Recognition of a bacterial dodecin domain by an antibody Fv

The target is a small dodecin domain-containing protein from bacteria. Its binding site consists mainly of a strand whose backbone is open to hydrogen bonding and the helix beside it, with charged residues around the rim.

Target sequence: MTLLKSIEVVAESDQSWEDAARRGIRIASQTIRNIRSMSVTDFEAVVDGDEIRLFRVHAKIAFAREPMDDGVAR

Starting antibody: VH: EVQLVESGGGVVQPGGSLRLSCAVSGFTISSYFMHWVRQAPGKGLDWVSLIRGGGGRTYYADSVKGRFTISRDSSKNSLYLQMNSLRTEDTALYYCAKDNTPIAYVTINTGLIWGQGTMVTVSS VL: DIQMTQSPSSLSASVGDRVTITCRASQSISSNLNWYQQKPGKAPKLLIYVADILESGVPSRFSGSGSGTDFTLTISSLQPEDFATYYCQQYSQLPLTFGPGTKVDIK

The predicted pose of the binder on its target:
Amino acid sequence: MTLLKSIEVVAESDQSWEDAARRGIRIASQTIRNIRSMSVTDFEAVVDGDEIRLFRVHAKIAFAREPMDDGVAR
Amino acid sequence: EVQLVESGGGVVQPGGSLRLSCAVSGFTISSYFMHWVRQAPGKGLDWVSLIRGGGGRTYYADSVKGRFTISRDSSKNSLYLQMNSLRTEDTALYYCAKDNTPIAYVTINTGLIWGQGTMVTVSS
Amino acid sequence: DIQMTQSPSSLSASVGDRVTITCRASQSISSNLNWYQQKPGKAPKLLIYVADILESGVPSRFSGSGSGTDFTLTISSLQPEDFATYYCQQYSQLPLTFGPGTKVDIK
């Protein structure tokens, strides 16, 4: 049985919430193997004057951890 | 090889000021989140402040907000903590720490790499 | 703020013992938890991140488990160099907060 765990992340982009989410996955993949999904919990926009300066997502990234003989997931 | 060397600690009276420095090597300081964490003698660990990679946005623990300022100088590969209006409860060993998460865009803390600390003593 | 607690606050153990340290968060932090080892006069050293992933160079006798609010650090066979204070640390939200530490002493 595959075990799913999650971490919480905050990701930002000056382009869009979609790009922020993509950056969040890209960065998380540098340290976490077997990423399966991202669940966005909040969309946020940082506003400066009349313009959105940053698009921010708060998300949980789910990843698969498989039990090993020594109890360490790979 | 990552190294962090803190300096600027000392003994100061309440209400005084100190500026801590942290010289880093083995990485580019502006590419990572950097932290200050303190430990009072015989006590646990107490997070103080961070500065983001890239744009340099800063965050502070409530206990130091308005009194401490974190900054960096990328040309000197150095982190700073300006401490004003010091109180006796600020007495601690102050650690400079590198966040293992490289980024200007995403906040993930997958652990800290610490220097050896510089001691700040605030007493009358 | 997320309050972190640890149990026990201290313990005495012999070389070869299995040691278990627990950490509890006041609210769910998913798997956003690190474990550190600190020896007297030294800076903390990262052992485990993401609750159960061993840092490079950390001996396999160390293991982590848990998610949500309850976490465990286990040393399967205690060695002389393992006598230290162990801290958990959450990074789900700012401010970053640490557990109060668990001191592991020689019996």

All structures and binding outcomes described here come from computation, and none has been measured. Residues are numbered sequentially along each chain, not by an antibody convention.

The first candidate is heavy-chain Pro102Leu/light-chain Ser31Glu. The proline only grazes target Ile27 and Gln30, while the serine hydrogen-bonds to the backbone of target Ser6 through both its own backbone and its hydroxyl. The candidate ranks worse than the start and has no reliable modelled complex. Loss of the hydroxyl may contribute, but the substitutions cannot be judged separately.

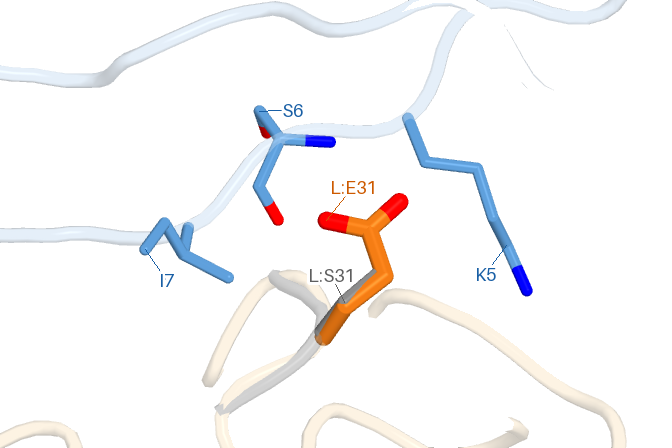
Light-chain Ser31Glu is overlaid on the earlier pose near target Lys5, Ser6 and Ile7, with the old side chain gray, the new one orange and target residues blue. Only one of the repeated predictions is pictured each time, with dashes for its possible hydrogen bonds; some don't hold up in repeat predictions, and the text doesn't count them.

Heavy-chain Thr107Val/light-chain Ser31Asp changes the same serine, along with a threonine whose backbone and hydroxyl both bond to the backbone of target Val10. The pair is predicted to impair binding. Its placement is uncertain, though an aspartate would plausibly be a poor partner for a backbone carbonyl.

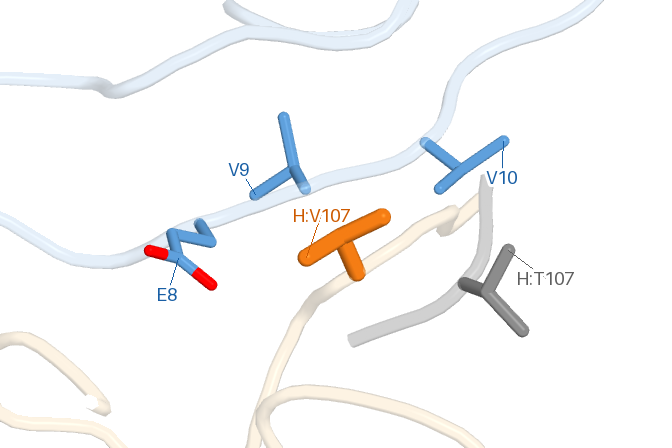
Heavy-chain Thr107Val is overlaid on the earlier pose beside target Glu8, Val9 and Val10.

In heavy-chain Arg57Lys/light-chain Asp52Phe, the original arginine lies near the like charges of target Arg53 and Arg56, and the aspartate forms salt bridges with target Lys5 and Arg65. This candidate is a poorer predicted binder, with no dependable structure. Lysine keeps the positive charge while phenylalanine cannot form salt bridges, which suggests a less favorable charge balance.

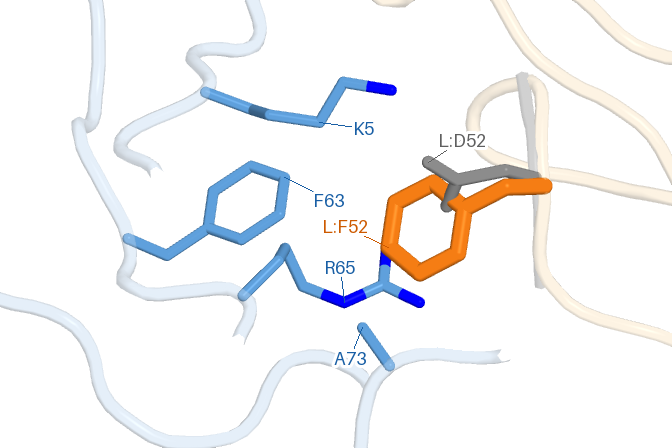
Light-chain Asp52Phe is overlaid on the earlier pose near target Lys5, Phe63 and Arg65.

Heavy-chain Tyr105Phe/light-chain Asp52Gln alters that aspartate and a tyrosine that rests on target Arg23 and pairs with the backbone of target Glu12. It ranks worse, so the start remains the best design so far. The new contacts cannot be assigned, but losing the acid's charge seems a likelier cost than losing the tyrosine's hydroxyl.

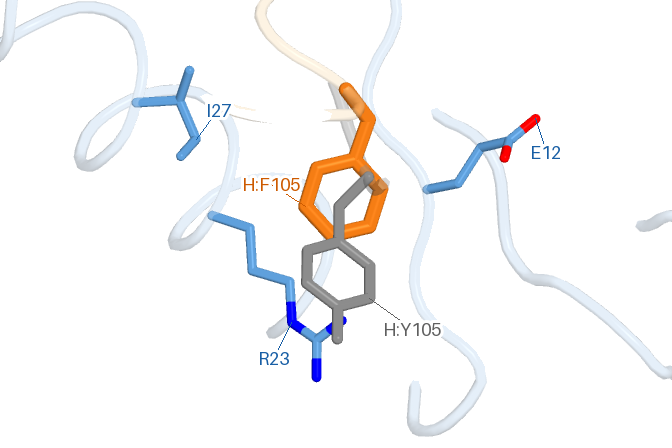
Heavy-chain Tyr105Phe is overlaid on the earlier pose with target Glu12, Arg23 and Ile27.

Heavy-chain Arg52Tyr/Thr107Phe replaces an arginine salt-bridged to target Glu12 and the threonine bonded to target Val10. The candidate ranks far better, and both substitutions are carried forward. The tyrosine lies against Glu12 and hydrogen-bonds to it, the phenylalanine keeps the backbone pairing with Val10, and light-chain Tyr49 now meets target Thr31. The threonine hydroxyl is evidently dispensable here. A ring offering both packing and a hydrogen bond may suit Glu12 better than a flexible cation, although either substitution could account for the gain.

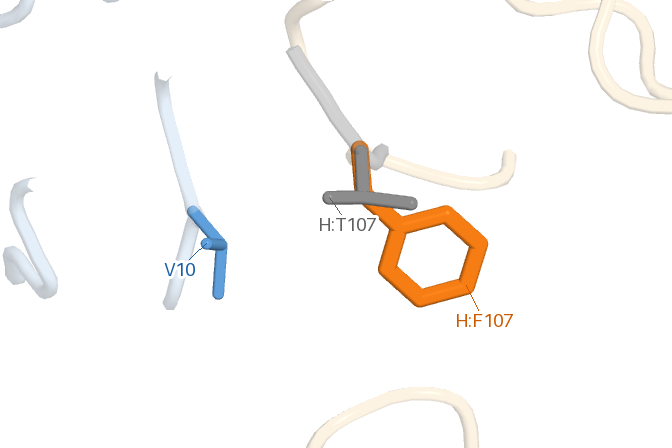
Heavy-chain Thr107Phe is shown with target Val10.

Light-chain Ser31Ala/Asp52Ser changes the serine bonded to target Ser6 and the aspartate paired with target Lys5 and Arg65. It is predicted to diminish binding sharply relative to the best design so far, and the antibody cannot be placed with confidence. Both new residues are small, so lost polar interactions are a likelier cause than crowding.

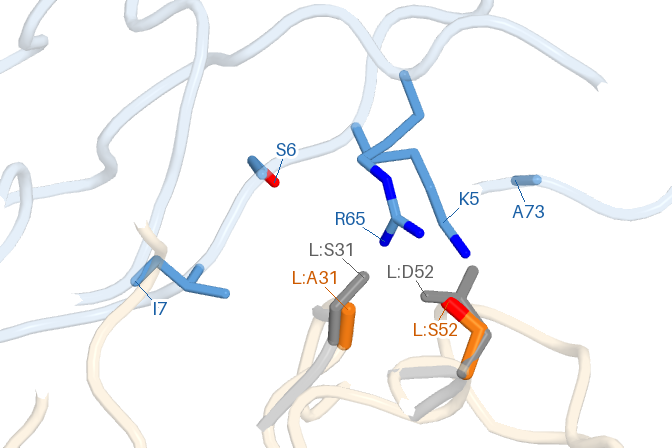
Light-chain Ser31Ala/Asp52Ser is overlaid on the earlier pose near target Lys5, Ser6, Ile7 and Arg65.

Heavy-chain Ile103Trp/light-chain Tyr91Trp exchanges an isoleucine resting on target Ile27 and a tyrosine with no steady target contact. The result is a better predicted binder and becomes the best design so far. Light-chain Trp91 reaches target Ile7. Heavy-chain Trp103 merely brushes target Glu12, while heavy-chain Ala104 and Ile108 take up the packing on Ile27. Added nonpolar cover over Ile7 is a plausible source of the gain, as is this rearrangement along the helix.

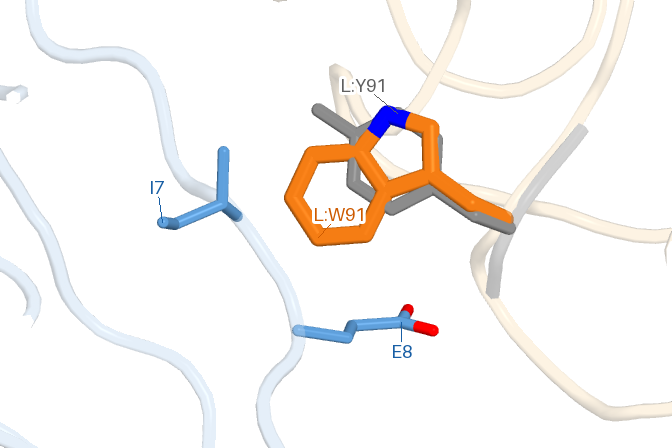
Light-chain Tyr91Trp is shown with target Ile7 and Glu8.

Heavy-chain Ala104Thr/light-chain Ser30Tyr enlarges the alanine on target Ile27 and a serine that touches target Ile7 and hydrogen-bonds to target Glu8. This candidate ranks worse. The threonine still meets Ile27, and the tyrosine spreads across Ile7, Glu8 and target Lys60 without making the hydrogen bond. The wider contact apparently fails to repay that loss, though the threonine may share the cost.

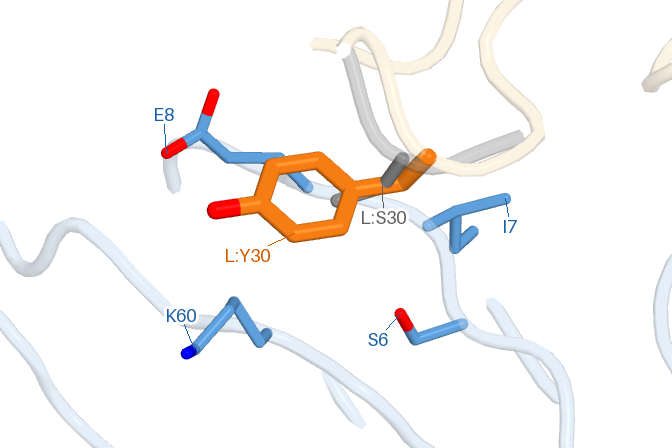
Light-chain Ser30Tyr is shown with target Ser6, Ile7, Glu8 and Lys60.

Heavy-chain Ala104Val/light-chain Ser31Glu varies the same alanine and the serine bonded to target Ser6. Together they are predicted to impair binding. The valine keeps contact with target Ile27. The glutamate lies along target Lys5 and Ser6 and retains the backbone pairing, but the side-chain hydrogen bond is gone. A small hydroxyl seems more useful here than a negative charge, even beside a lysine.

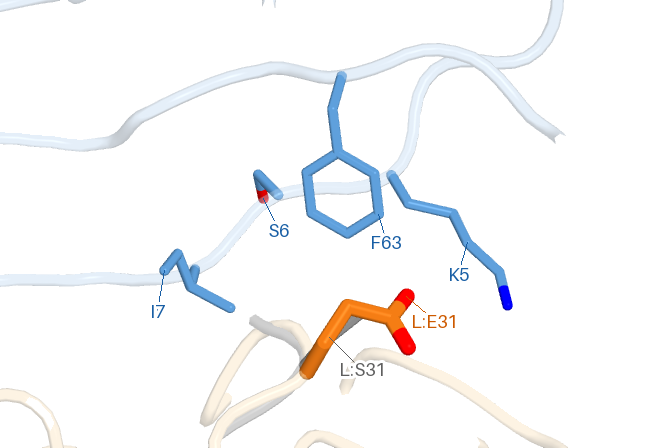
Light-chain Ser31Glu is shown with target Lys5, Ser6, Ile7 and Phe63.

Heavy-chain Trp103Ser/Tyr105Gln replaces the tryptophan that skims target Glu12 and the tyrosine lying on target Arg23. The pair is predicted to boost binding and is carried forward. The serine contacts target Ile27 in place of heavy-chain Ala104, and the glutamine keeps the backbone bond to Glu12 while giving up Arg23. Light-chain Val50 also loses contact with target Ile32. These contacts do not readily explain the gain, though shedding a bulky, little-used ring may help the loop settle.

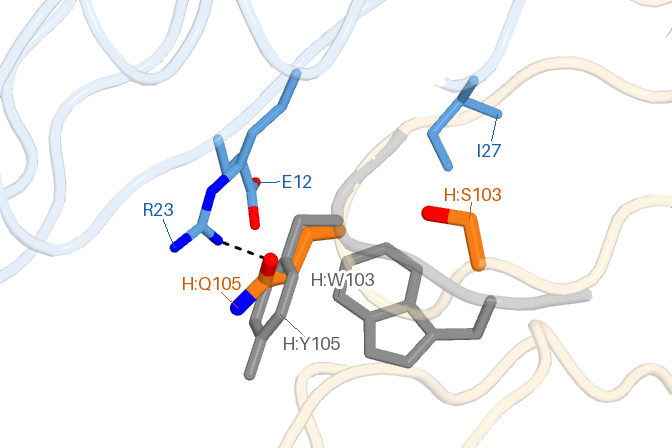
Heavy-chain Trp103Ser/Tyr105Gln is shown with target Glu12, Arg23 and Ile27.

In heavy-chain Arg57Gln/Phe107Tyr, the outgoing arginine leans on target Leu54 near target Arg53 and Arg56, and the phenylalanine pairs through its backbone with target Val10. The candidate is a poorer predicted binder than the best design so far. The tyrosine preserves the pairing, but the glutamine makes only glancing contacts. The arginine's packing may outweigh its charge repulsion, or the added ring hydroxyl may be unfavorable.

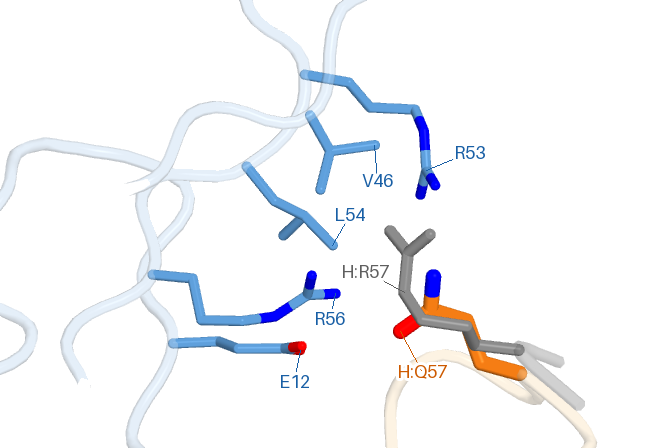
Heavy-chain Arg57Gln is shown with target Glu12, Arg53, Leu54 and Arg56.

Heavy-chain Thr101Ser/Val106Phe changes a threonine that grazes target Ile27 and a valine seated between strand and helix, against target Ala11, Arg23, Gly24 and Ile27. It ranks far worse. The serine makes no lasting contact, and the phenylalanine leaves Arg23 and extends toward target Val9 and Ala28. The ring is probably too large for the hollow over Gly24.

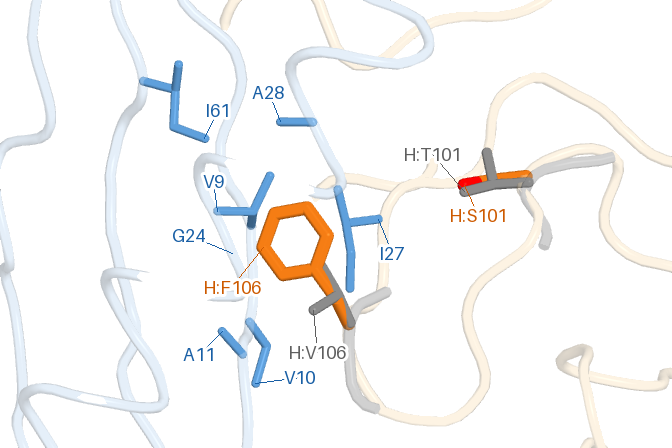
Heavy-chain Thr101Ser/Val106Phe is shown with target Val9, Ala11, Gly24, Ile27 and Ala28.

Heavy-chain Thr101Glu/Gln105Phe alters that peripheral threonine and the glutamine paired with target Glu12. Predicted binding is essentially unchanged, and neither substitution is kept. The glutamate just reaches target Gln30 and Thr31, while the phenylalanine keeps the backbone bond and rests on Glu12 and target Arg23. Light-chain Val50 regains target Ile32. This extra packing seems to count for little, unless the glutamate offsets it.

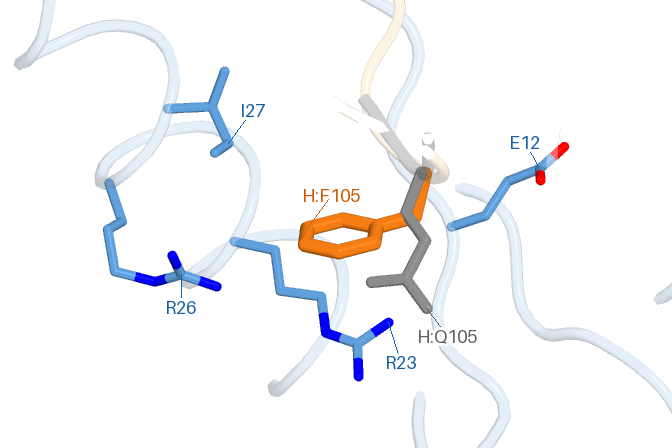
Heavy-chain Gln105Phe is shown with target Glu12, Arg23, Arg26 and Ile27.

Heavy-chain Arg57Asn/Val106Arg replaces the arginine on target Leu54 and the valine between strand and helix. The substitutions are predicted to impair binding severely. The asparagine has no steady contact, and the new arginine runs along target Val10, Ala11 and Glu12, off the helix. Heavy-chain Tyr52 and Ser103 lose their packing too, although light-chain Val50 gains target Phe63. A long, charged side chain probably cannot occupy the valine's seat and disturbs its neighbors.

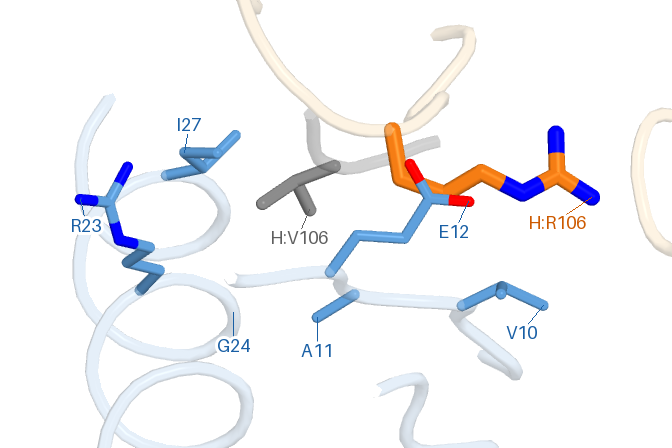
Heavy-chain Val106Arg is shown with target Val10, Ala11, Glu12, Arg23, Gly24 and Ile27.

Heavy-chain Thr101Met/Thr110Ser varies the threonine near target Ile27 and another that sits against target Thr31. This candidate ranks worse. The methionine meets target Gln30, and the serine trades packing for a hydrogen bond to Thr31. Heavy-chain Gln105 settles on target Glu12, while heavy-chain Ser103 leaves Ile27. Lost packing on Ile27 and Thr31 may outweigh the new contacts.

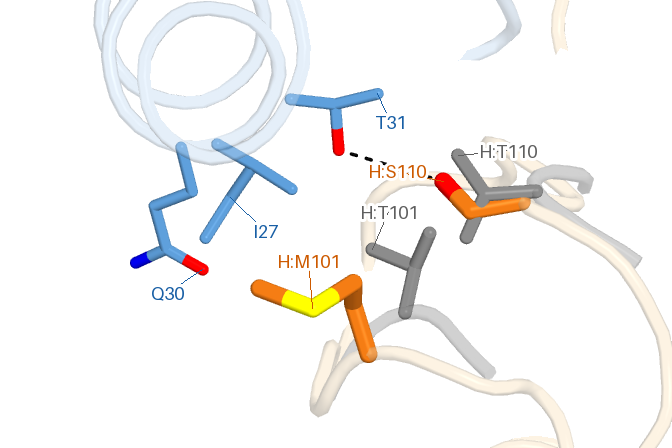
Heavy-chain Thr101Met/Thr110Ser is shown with target Ile27, Gln30 and Thr31.

Heavy-chain Val106His/Phe107Met changes the valine over target Gly24 and the phenylalanine paired with target Val10. It is a far poorer predicted binder. The histidine loses Gly24 and bonds to the backbone of target Glu12, the Val10 pairing disappears, and heavy-chain Tyr52 lets go of Glu12. New contacts with target Thr31 and Phe63 do not compensate. A larger, polar residue in the valine's place may push the loop off the strand, though the methionine could also contribute.

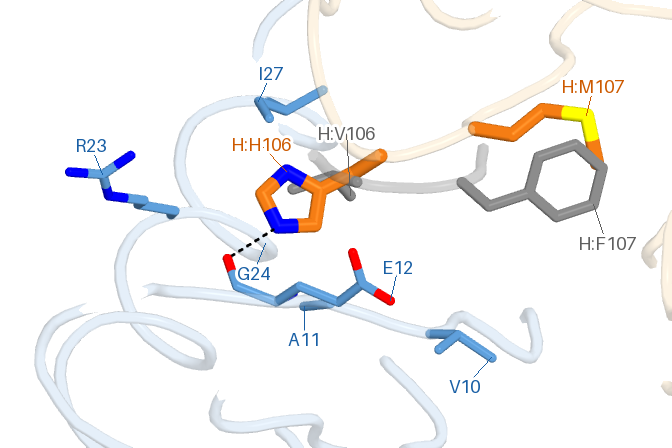
Heavy-chain Val106His/Phe107Met is shown with target Val10, Ala11, Glu12, Arg23, Gly24 and Ile27.

The best design overall carries heavy-chain Arg52Tyr/Ile103Ser/Tyr105Gln/Thr107Phe and light-chain Tyr91Trp. It ranks far better than the start, and its interface is modelled with confidence.

Final antibody: VH: EVQLVESGGGVVQPGGSLRLSCAVSGFTISSYFMHWVRQAPGKGLDWVSLIYGGGGRTYYADSVKGRFTISRDSSKNSLYLQMNSLRTEDTALYYCAKDNTPSAQVFINTGLIWGQGTMVTVSS VL: DIQMTQSPSSLSASVGDRVTITCRASQSISSNLNWYQQKPGKAPKLLIYVADILESGVPSRFSGSGSGTDFTLTISSLQPEDFATYYCQQWSQLPLTFGPGTKVDIK

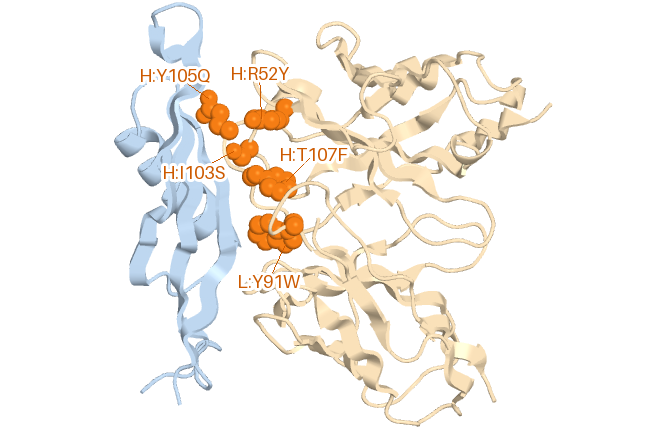
The whole final complex is shown with the target pale blue, the antibody pale orange and side chains that differ from the start as orange spheres.

The predictions favor a binder that pairs with the target's strand backbone, through light-chain position 31 at Ser6 and heavy-chain positions 107 at Val10 and 105 at Glu12. They also favor aliphatic side chains between strand and helix, supplied by heavy-chain Val106 and Ile108. Along the strand, the preferred light chain offers small hydroxyls, with Ser31 bonding to target Ser6 and Ser30 and Ser92 to target Glu8, while its Asp52 answers target Lys5 and Arg65. Aromatic residues are favored at heavy-chain 52 beside target Glu12, at heavy-chain 107, and at light-chain 91 over target Ile7, whereas heavy-chain 103 and 105 need no ring.

Because the substitutions come in pairs, each single-position preference is an inference. The predictions argue most consistently against a bulky or charged residue at heavy-chain 106, against removing the hydroxyl at light-chain 31, and against neutralizing light-chain 52.